# Designing a minibinder for a Flavobacteriales cupin domain protein

The target is the (S)-ureidoglycine aminohydrolase cupin domain-containing protein from Flavobacteriales.

Target sequence: MEVIKLSYPENDCYLKYIIQKQEKGIAVDCGSVVLKKGQKLDFKTLDSHEISYLISGKLKVFTKDGNEKIMNAGDLIYLNKDEIRKTETLEKSEILFFLFKED

Starting minibinder: MSKEEALKILDSVAQAAFNKGGANNSEIIDAKERVKSLIEMGDIELAKRRMRSFIKSAEKYPKDPWKTEMGKGFKELIKKLEQ

Predicted structure:
């Protein structure tokens, strides 16, 4: 059992992995993201299911179907494995994310 | 091999991938940061497993030049970590 204080990326990187565990064929990751107002993350996929919690800020998220969703502070998003997503940052944002996959 | 040496090689691996996929490629950043975090924590066995998982994926779908380049770098880093 570990208790770890949430920390954020330092320097120029927007992404920090905080916890990475792999047990009995399952990988579980936890990390944080800080995005500046106007910052964009290009379309990407991940080989994991994702749950992300918007601690503060405001995001616009685009999915593979061309749909867009607004996330406000306190919102969760679930992204399926291999789902294409793009992010635009409407206000400076702090995100806690979790990734889950069979390994 | 020291933690500092491993991180330098990882930086070189990521840079080579950026040269193929572009500096803004968030998938390269994600792959690098996963391995970097584990090396910094000293979990070398999990770092090698994550790199092997990436290599397997890249070989299965060899159409992306940045994935091929990064997979090659990860193979070399694993080899050095096992010496």
């Amino acid at each position: 059992m570990e208790v770890i204080k949430l920390s954020y990326p330092e320097n120029d990187c927007y992404l920090k992995y905080i916890i990475q565990k792999q047990e009995k064929g399952i990988a579980v990751d936890c990390g944080s993201v800080v995005l500046k107002k106007g910052q964009k993350l290009d379309f990407k996929t991940l080989d994991s299911h994702e749950i992300s919690y918007l601690i503060s800020g405001k995001l616009k998220v685009f999915t593979k179907d061309g749909n867009e969703k607004i996330m406000n502070a306190g919102d969760l998003i679930y992204l399926n494995k291999d789902e294409i997503r793009k992010t635009e940052t409407l206000e400076k944002s702090e995100i806690l994310f979790f990734l889950f996959k069979e390994d | 091999m020291s933690k500092e040496e491993a991180l330098k090689i990882l930086d070189s691996v990521a840079q080579a991938a950026f040269n193929k996929g572009g500096a803004n490629n968030s998938e390269i950043i994600d792959a690098k940061e996963r391995v970097k975090s584990l090396i910094e924590m000293g979990d070398i066995e999990l770092a090698k497993r994550r790199m092997r998982s990436f290599i397997k994926s890249a070989e299965k779908y060899p159409k992306d030049p940045w994935k091929t380049e990064m997979g090659k770098g990860f193979k070399e880093l694993i080899k050095k970590l096992e010496q």

All structures and binding outcomes here are computational predictions, and none has been measured.

## Helix 2 and its neighbors along the target's strands

Problem: Trial 1 makes the swaps I29->V + L38->F in the binder's helix 2, where I29 rests against target Y14 and L38 against target Q20. What follows from shrinking one side chain and enlarging the other?

Solution: The variant is expected to be a much weaker binder, so the starting design remains the running best. No reliable bound arrangement emerges. Valine may cover Y14 poorly, or phenylalanine may crowd Q20, but the effects cannot be separated.

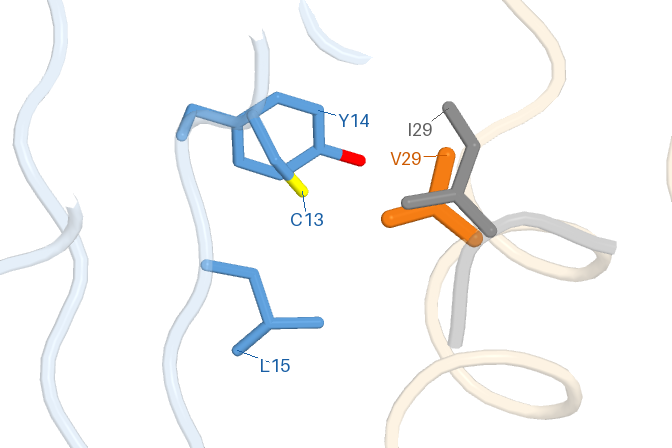
The I29->V swap near target C13, Y14 and L15, with the old side chain gray, the new one orange and target residues blue. In every panel, a dashed line is a polar contact in that particular model; only those that persist from model to model count as bonds in the text.

Problem: Binder R34 in helix 2 hydrogen-bonds to target Y17, and binder R50 in helix 3 to target Q20. Both form salt bridges with target D29. How does R34->Y + R50->A fare in trial 2?

Solution: It is predicted to impair binding severely, and the binder cannot be placed with confidence. Removing both positive partners of the target's acidic D29 is a likely cause.

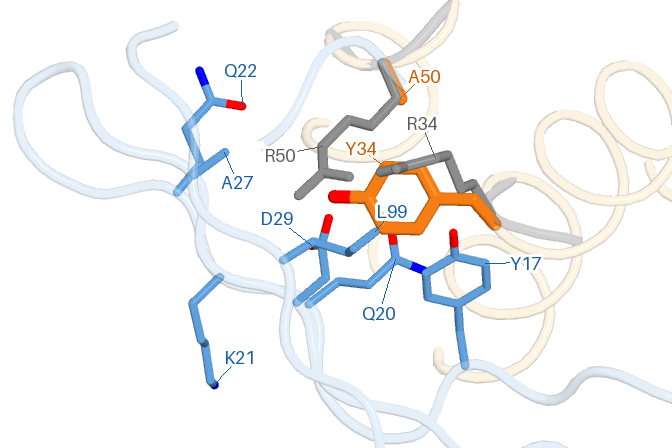
R34->Y + R50->A, overlaid on the earlier design's pose, with target Y17, Q20 and D29.

Problem: Trial 3 tries S26->P + E59->S. Binder S26 in helix 2 only grazes target Y14, D42 and K44, while E59 in helix 3 has no consistent partner. What do these swaps do?

Solution: Together they are predicted to improve binding, and both enter the running best. P26 lies against target Y14 and hydrogen-bonds to it through the backbone, although binder E27 loses contact with target K44 and its bond to the T45 backbone. Proline's rigid ring may suit this early part of the helix, but E59->S could also contribute.

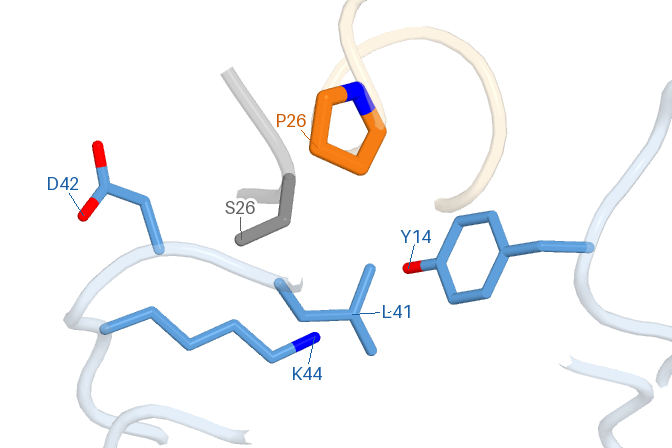
S26->P beside target Y14, D42 and K44.

## The surface around target C13, Y14 and Y17

Problem: In the running best, binder E33 in helix 2 touches target C13, and R50 still engages target Q20 and D29. What is the effect of E33->A + R50->I in trial 4?

Solution: By the model, this design is less likely to bind. A33 sits against target L15 and Y17, while I50 merely brushes target Q22. Isoleucine cannot supply arginine's hydrogen bond or salt bridge, which may explain the decline, though the alanine could share the blame.

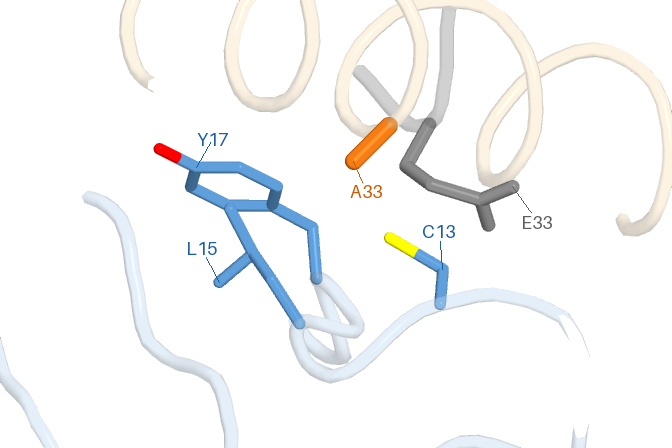
E33->A with target C13, L15 and Y17.

Problem: Trial 5 makes E33->D alone, keeping the charge of the binder residue beside target C13 while shortening it by one carbon. Does the length matter?

Solution: The swap is predicted to be very harmful. D33 hardly reaches target Y17 and no longer meets C13. Binder D30 stops packing against Y17, and binder S37 trades its bond to the Y17 backbone for one to target Q20. Binder E27 regains its earlier contacts, apparently without compensating. Position 33 seems to need enough reach to seat the helix along this strand, and aspartate's lower helix propensity may add to the cost.

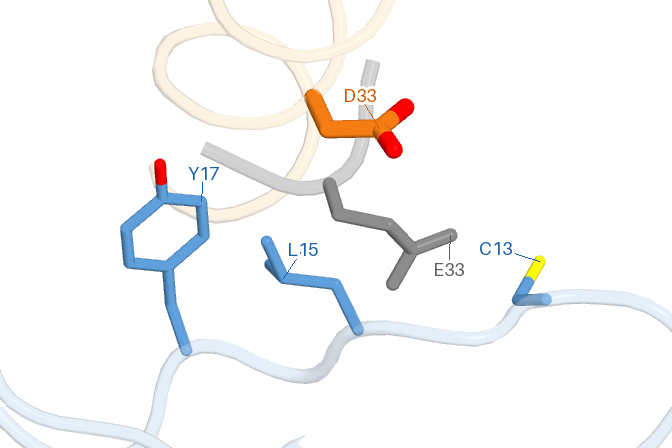
E33->D alongside target C13, L15 and Y17.

Problem: Binder I29 leans on target Y14, and its helix 2 neighbor D30 both touches and hydrogen-bonds to target Y17. What happens with I29->M + D30->M in trial 6?

Solution: The pair is predicted to be harmless but no real help, so the running best stands. M29 keeps the Y14 contact. M30 spreads over target L15, K44 and L46, with a backbone hydrogen bond to Y17. Binder P26 and E27 gain contacts too, but R34 loses its hydrogen bond to target Y17. Added packing may roughly offset the lost polar interactions.

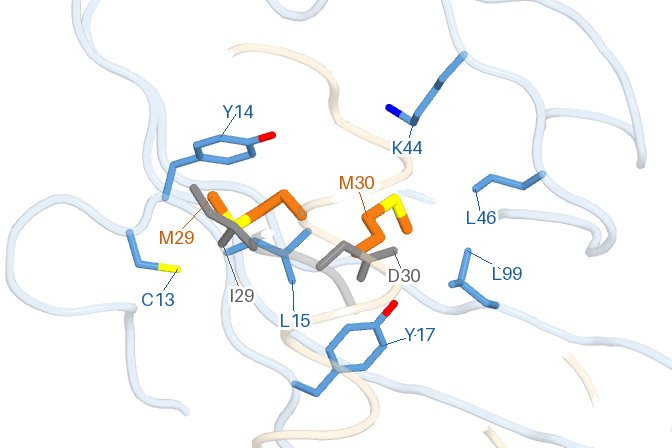
I29->M + D30->M among target Y14, L15, Y17, K44 and L46.

Problem: Trial 7 tests I29->L alone, giving the binder residue against target Y14 a different branching pattern. Are the two isomers interchangeable?

Solution: The leucine version is expected to be a weaker binder. L29 touches both C13 and Y14 of the target, and binder E33 picks up target L15, so the contacts do not explain the decline. Touching more residues need not mean a better fit.

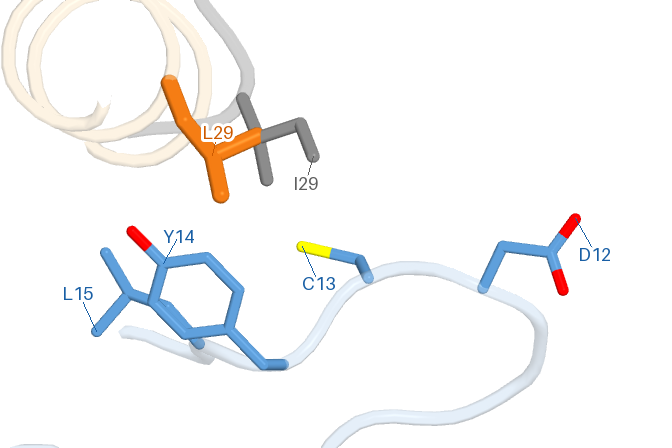
I29->L near target D12, C13, Y14 and L15.

## Around target Q20 and Q22

Problem: The binder's L46, in helix 3, lies across target Q20 and Q22. How does a polar replacement, L46->Q, perform in trial 8?

Solution: It is predicted to impair binding. Q46 hydrogen-bonds to the backbone of target Q20 but gives up leucine's packing, while binder E27 and E33 gain contacts elsewhere. The carbon stems of the target's glutamines may be better served by a nonpolar cover than by another polar group.

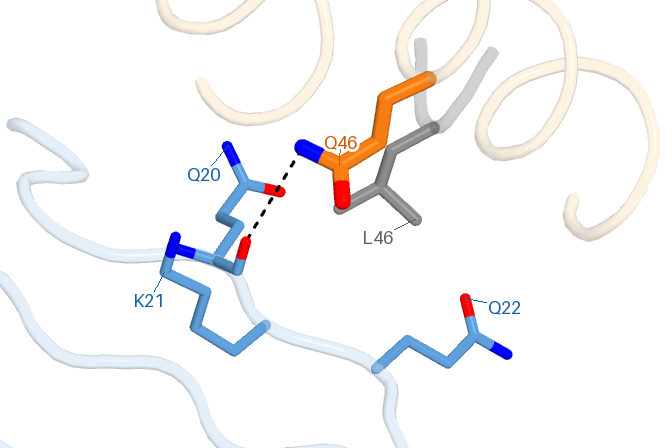
Binder L46->Q with target Q20, K21 and Q22.

Problem: Trial 9 combines E33->R + L46->Y, reversing the binder's charge beside target C13 and placing a ring where leucine meets target Q20 and Q22. What is the result?

Solution: The model makes this variant far less likely to bind and finds no dependable placement for it. Either larger side chain might disturb the fit, as might the charge reversal.

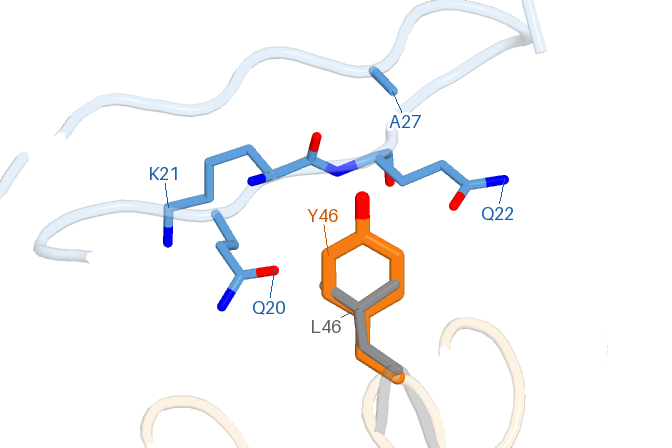
Binder L46->Y, overlaid on the earlier design's pose, near target Q20, K21 and Q22.

Problem: Binder L38 presses against target Q20, while R49 in helix 3 only skims target Q22. What does L38->N + R49->A do in trial 10?

Solution: A much weaker binder is expected. N38 keeps only a glancing contact with Q20, and A49 stays marginal at Q22. Gains at binder E27, D30 and E33 do not rescue the design. Lost leucine packing is a plausible cause, although removing the charge of R49 may matter too.

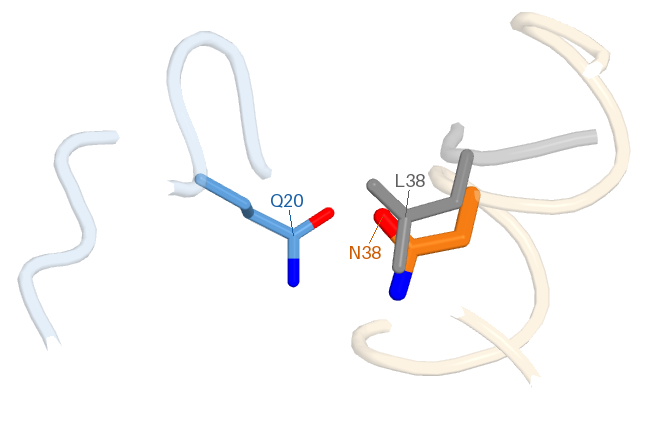
L38->N next to target Q20.

Problem: Trial 11 introduces E33->Y + L38->R at the helix 2 positions touching target C13 and Q20, respectively. How are a ring and a long positive side chain received?

Solution: They are predicted to be strongly harmful, leaving no trustworthy complex to inspect. Added bulk or altered charge may keep the helix from lying along the target, but neither swap is tested alone.

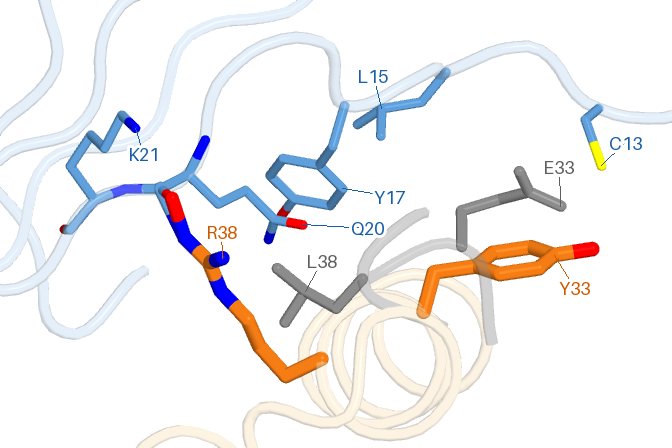
E33->Y + L38->R with target C13, L15, Y17 and Q20.

Problem: Binder R34 and R50 pair with target D29 and also hydrogen-bond to target Y17 and Q20. Trial 12 makes R34->W + R50->H. Can rings that donate hydrogen bonds take their place?

Solution: The swaps are predicted to impair binding greatly, and the binder's position becomes uncertain. Tryptophan is neutral and histidine mostly so, which probably leaves target D29 without a charged partner, as in trial 2.

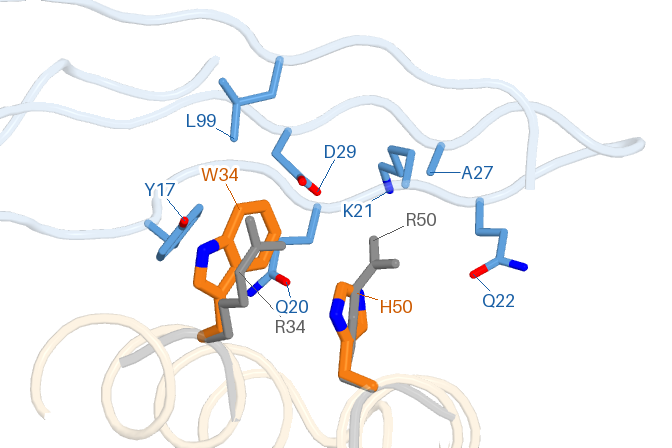
R34->W + R50->H, overlaid on the earlier design's pose, around target Y17, Q20 and D29.

Problem: Binder M41, in helix 2, makes only faint contact with target I18. What comes of M41->R in trial 13?

Solution: This design is expected to be a stronger binder and becomes the running best. R41 hydrogen-bonds to the backbones of target Y17 and I18, and to Q20. Binder E27 recovers its contacts with target K44 and the T45 backbone, and binder D30 reaches target L46. Arginine's long side chain ends in hydrogen-bond donors, which likely satisfy backbone carbonyls that methionine cannot.

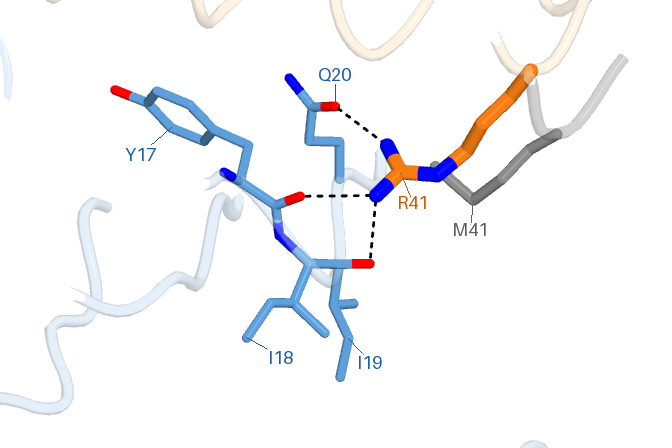
M41->R beside target Y17, I18, I19 and Q20.

## The binder's loops and the contact faces of its helices

Problem: Trial 14 makes D43->N + K63->E at binder loop positions with no lasting target contact. Does the prediction change?

Solution: The pair is predicted to be helpful, and both swaps join the running best. Neither new residue holds a contact with the target, although binder R50 now also packs against target D29. The contacts offer little explanation, and an indirect effect on loop shape or charge distribution is only a possibility.

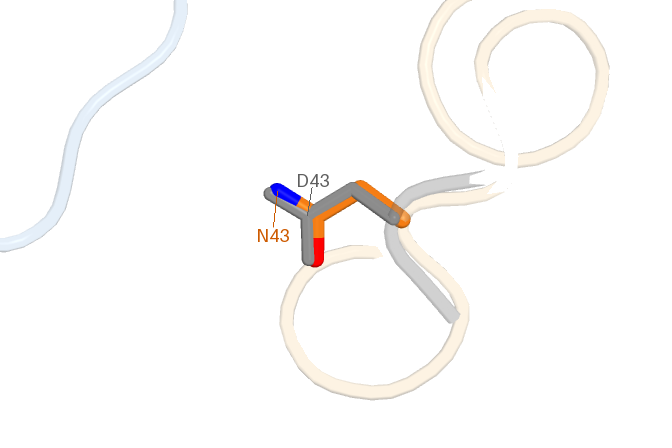
D43->N, with no target residue near enough to be drawn.

Problem: In helix 2, binder E27 now touches target K44 and T45 and bonds to the T45 backbone, while E33 covers target C13, L15 and Y17. Trial 15 removes both charges with E27->Q + E33->L. What happens?

Solution: By the model, the variant is about equally likely to bind, and the running best is kept. Q27 reproduces the glutamate's contacts, and L33 retains target L15 and Y17, though binder P26 and D30 lose some packing. Shape and reach appear to matter more than negative charge at the swapped positions.

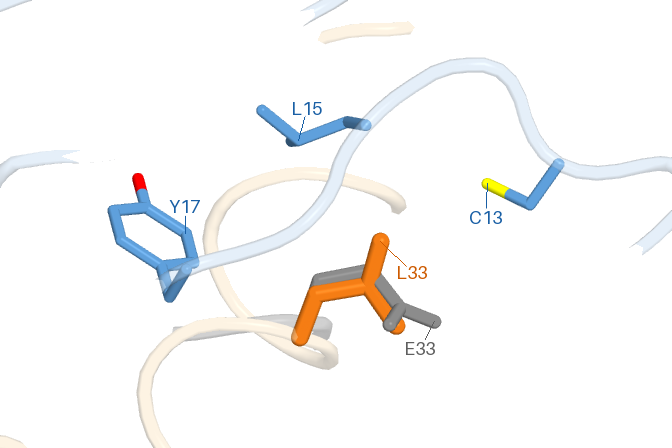
E33->L near target C13, L15 and Y17.

Problem: Binder R41 hydrogen-bonds to target Q20 and the I18 backbone, and S57 in helix 3 touches and hydrogen-bonds to target D47. How does R41->P + S57->Q fare in trial 16?

Solution: It is predicted to be highly harmful and is not carried forward. P41 has no stable target contact, and Q57 scarcely meets D47. Binder D30, L46 and R50 lose interactions as well. The missing hydrogen bonds at both sites probably contribute, and proline may also distort this late part of helix 2.

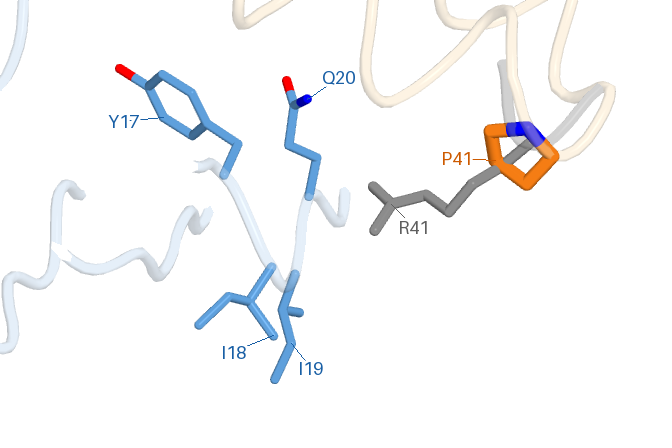
R41->P with target Y17, I18, I19 and Q20.

## The whole interface

The best design overall carries S26->P + M41->R + D43->N + E59->S + K63->E. It is expected to be a much stronger binder than the starting design, and its interface is predicted with confidence.

Final sequence: MSKEEALKILDSVAQAAFNKGGANNPEIIDAKERVKSLIERGNIELAKRRMRSFIKSASKYPEDPWKTEMGKGFKELIKKLEQ

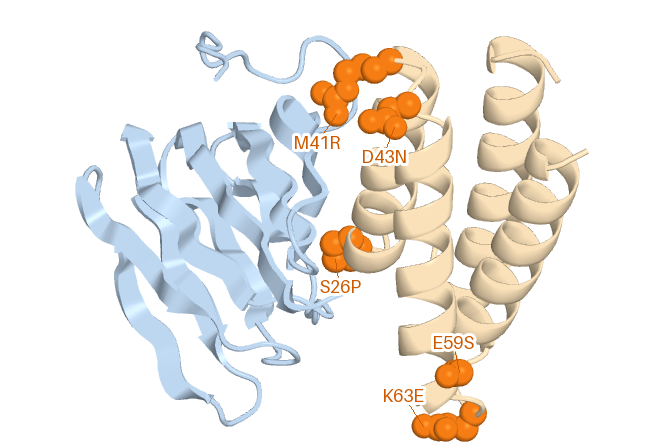
The final complex, with the target pale blue, the binder pale orange and side chains that differ from the start as orange spheres.

The predictions favor arginines around the target's Y17, Q20 and D29. Binder R34 and R50 sit by the acidic D29, while R41 donates hydrogen bonds to the strand backbone and Q20. Of these, only R41 is supported by a single swap. Leucines at binder positions 38 and 46 provide nonpolar cover for target Q20.

Along helix 2, the favored design has proline at 26 beside the target's loops and isoleucine at 29 against target Y14. Position 33 appears to need a medium-length side chain, glutamate or leucine, that reaches target L15 and Y17. Glutamine at 27 and methionines at 29 and 30 are tolerated in the pairs tried. On helix 3, small polar side chains supply hydrogen bonds: S57 to target D47, and the untested S53 to target K101 and D103.

The predictions argue against aspartate at binder position 33, leucine at 29 and glutamine at 46. With less certainty about individual swaps, they also disfavor replacing L38, putting very large residues at 33 or 46, combining proline at 41 with glutamine at 57, and removing the arginines that face target D29.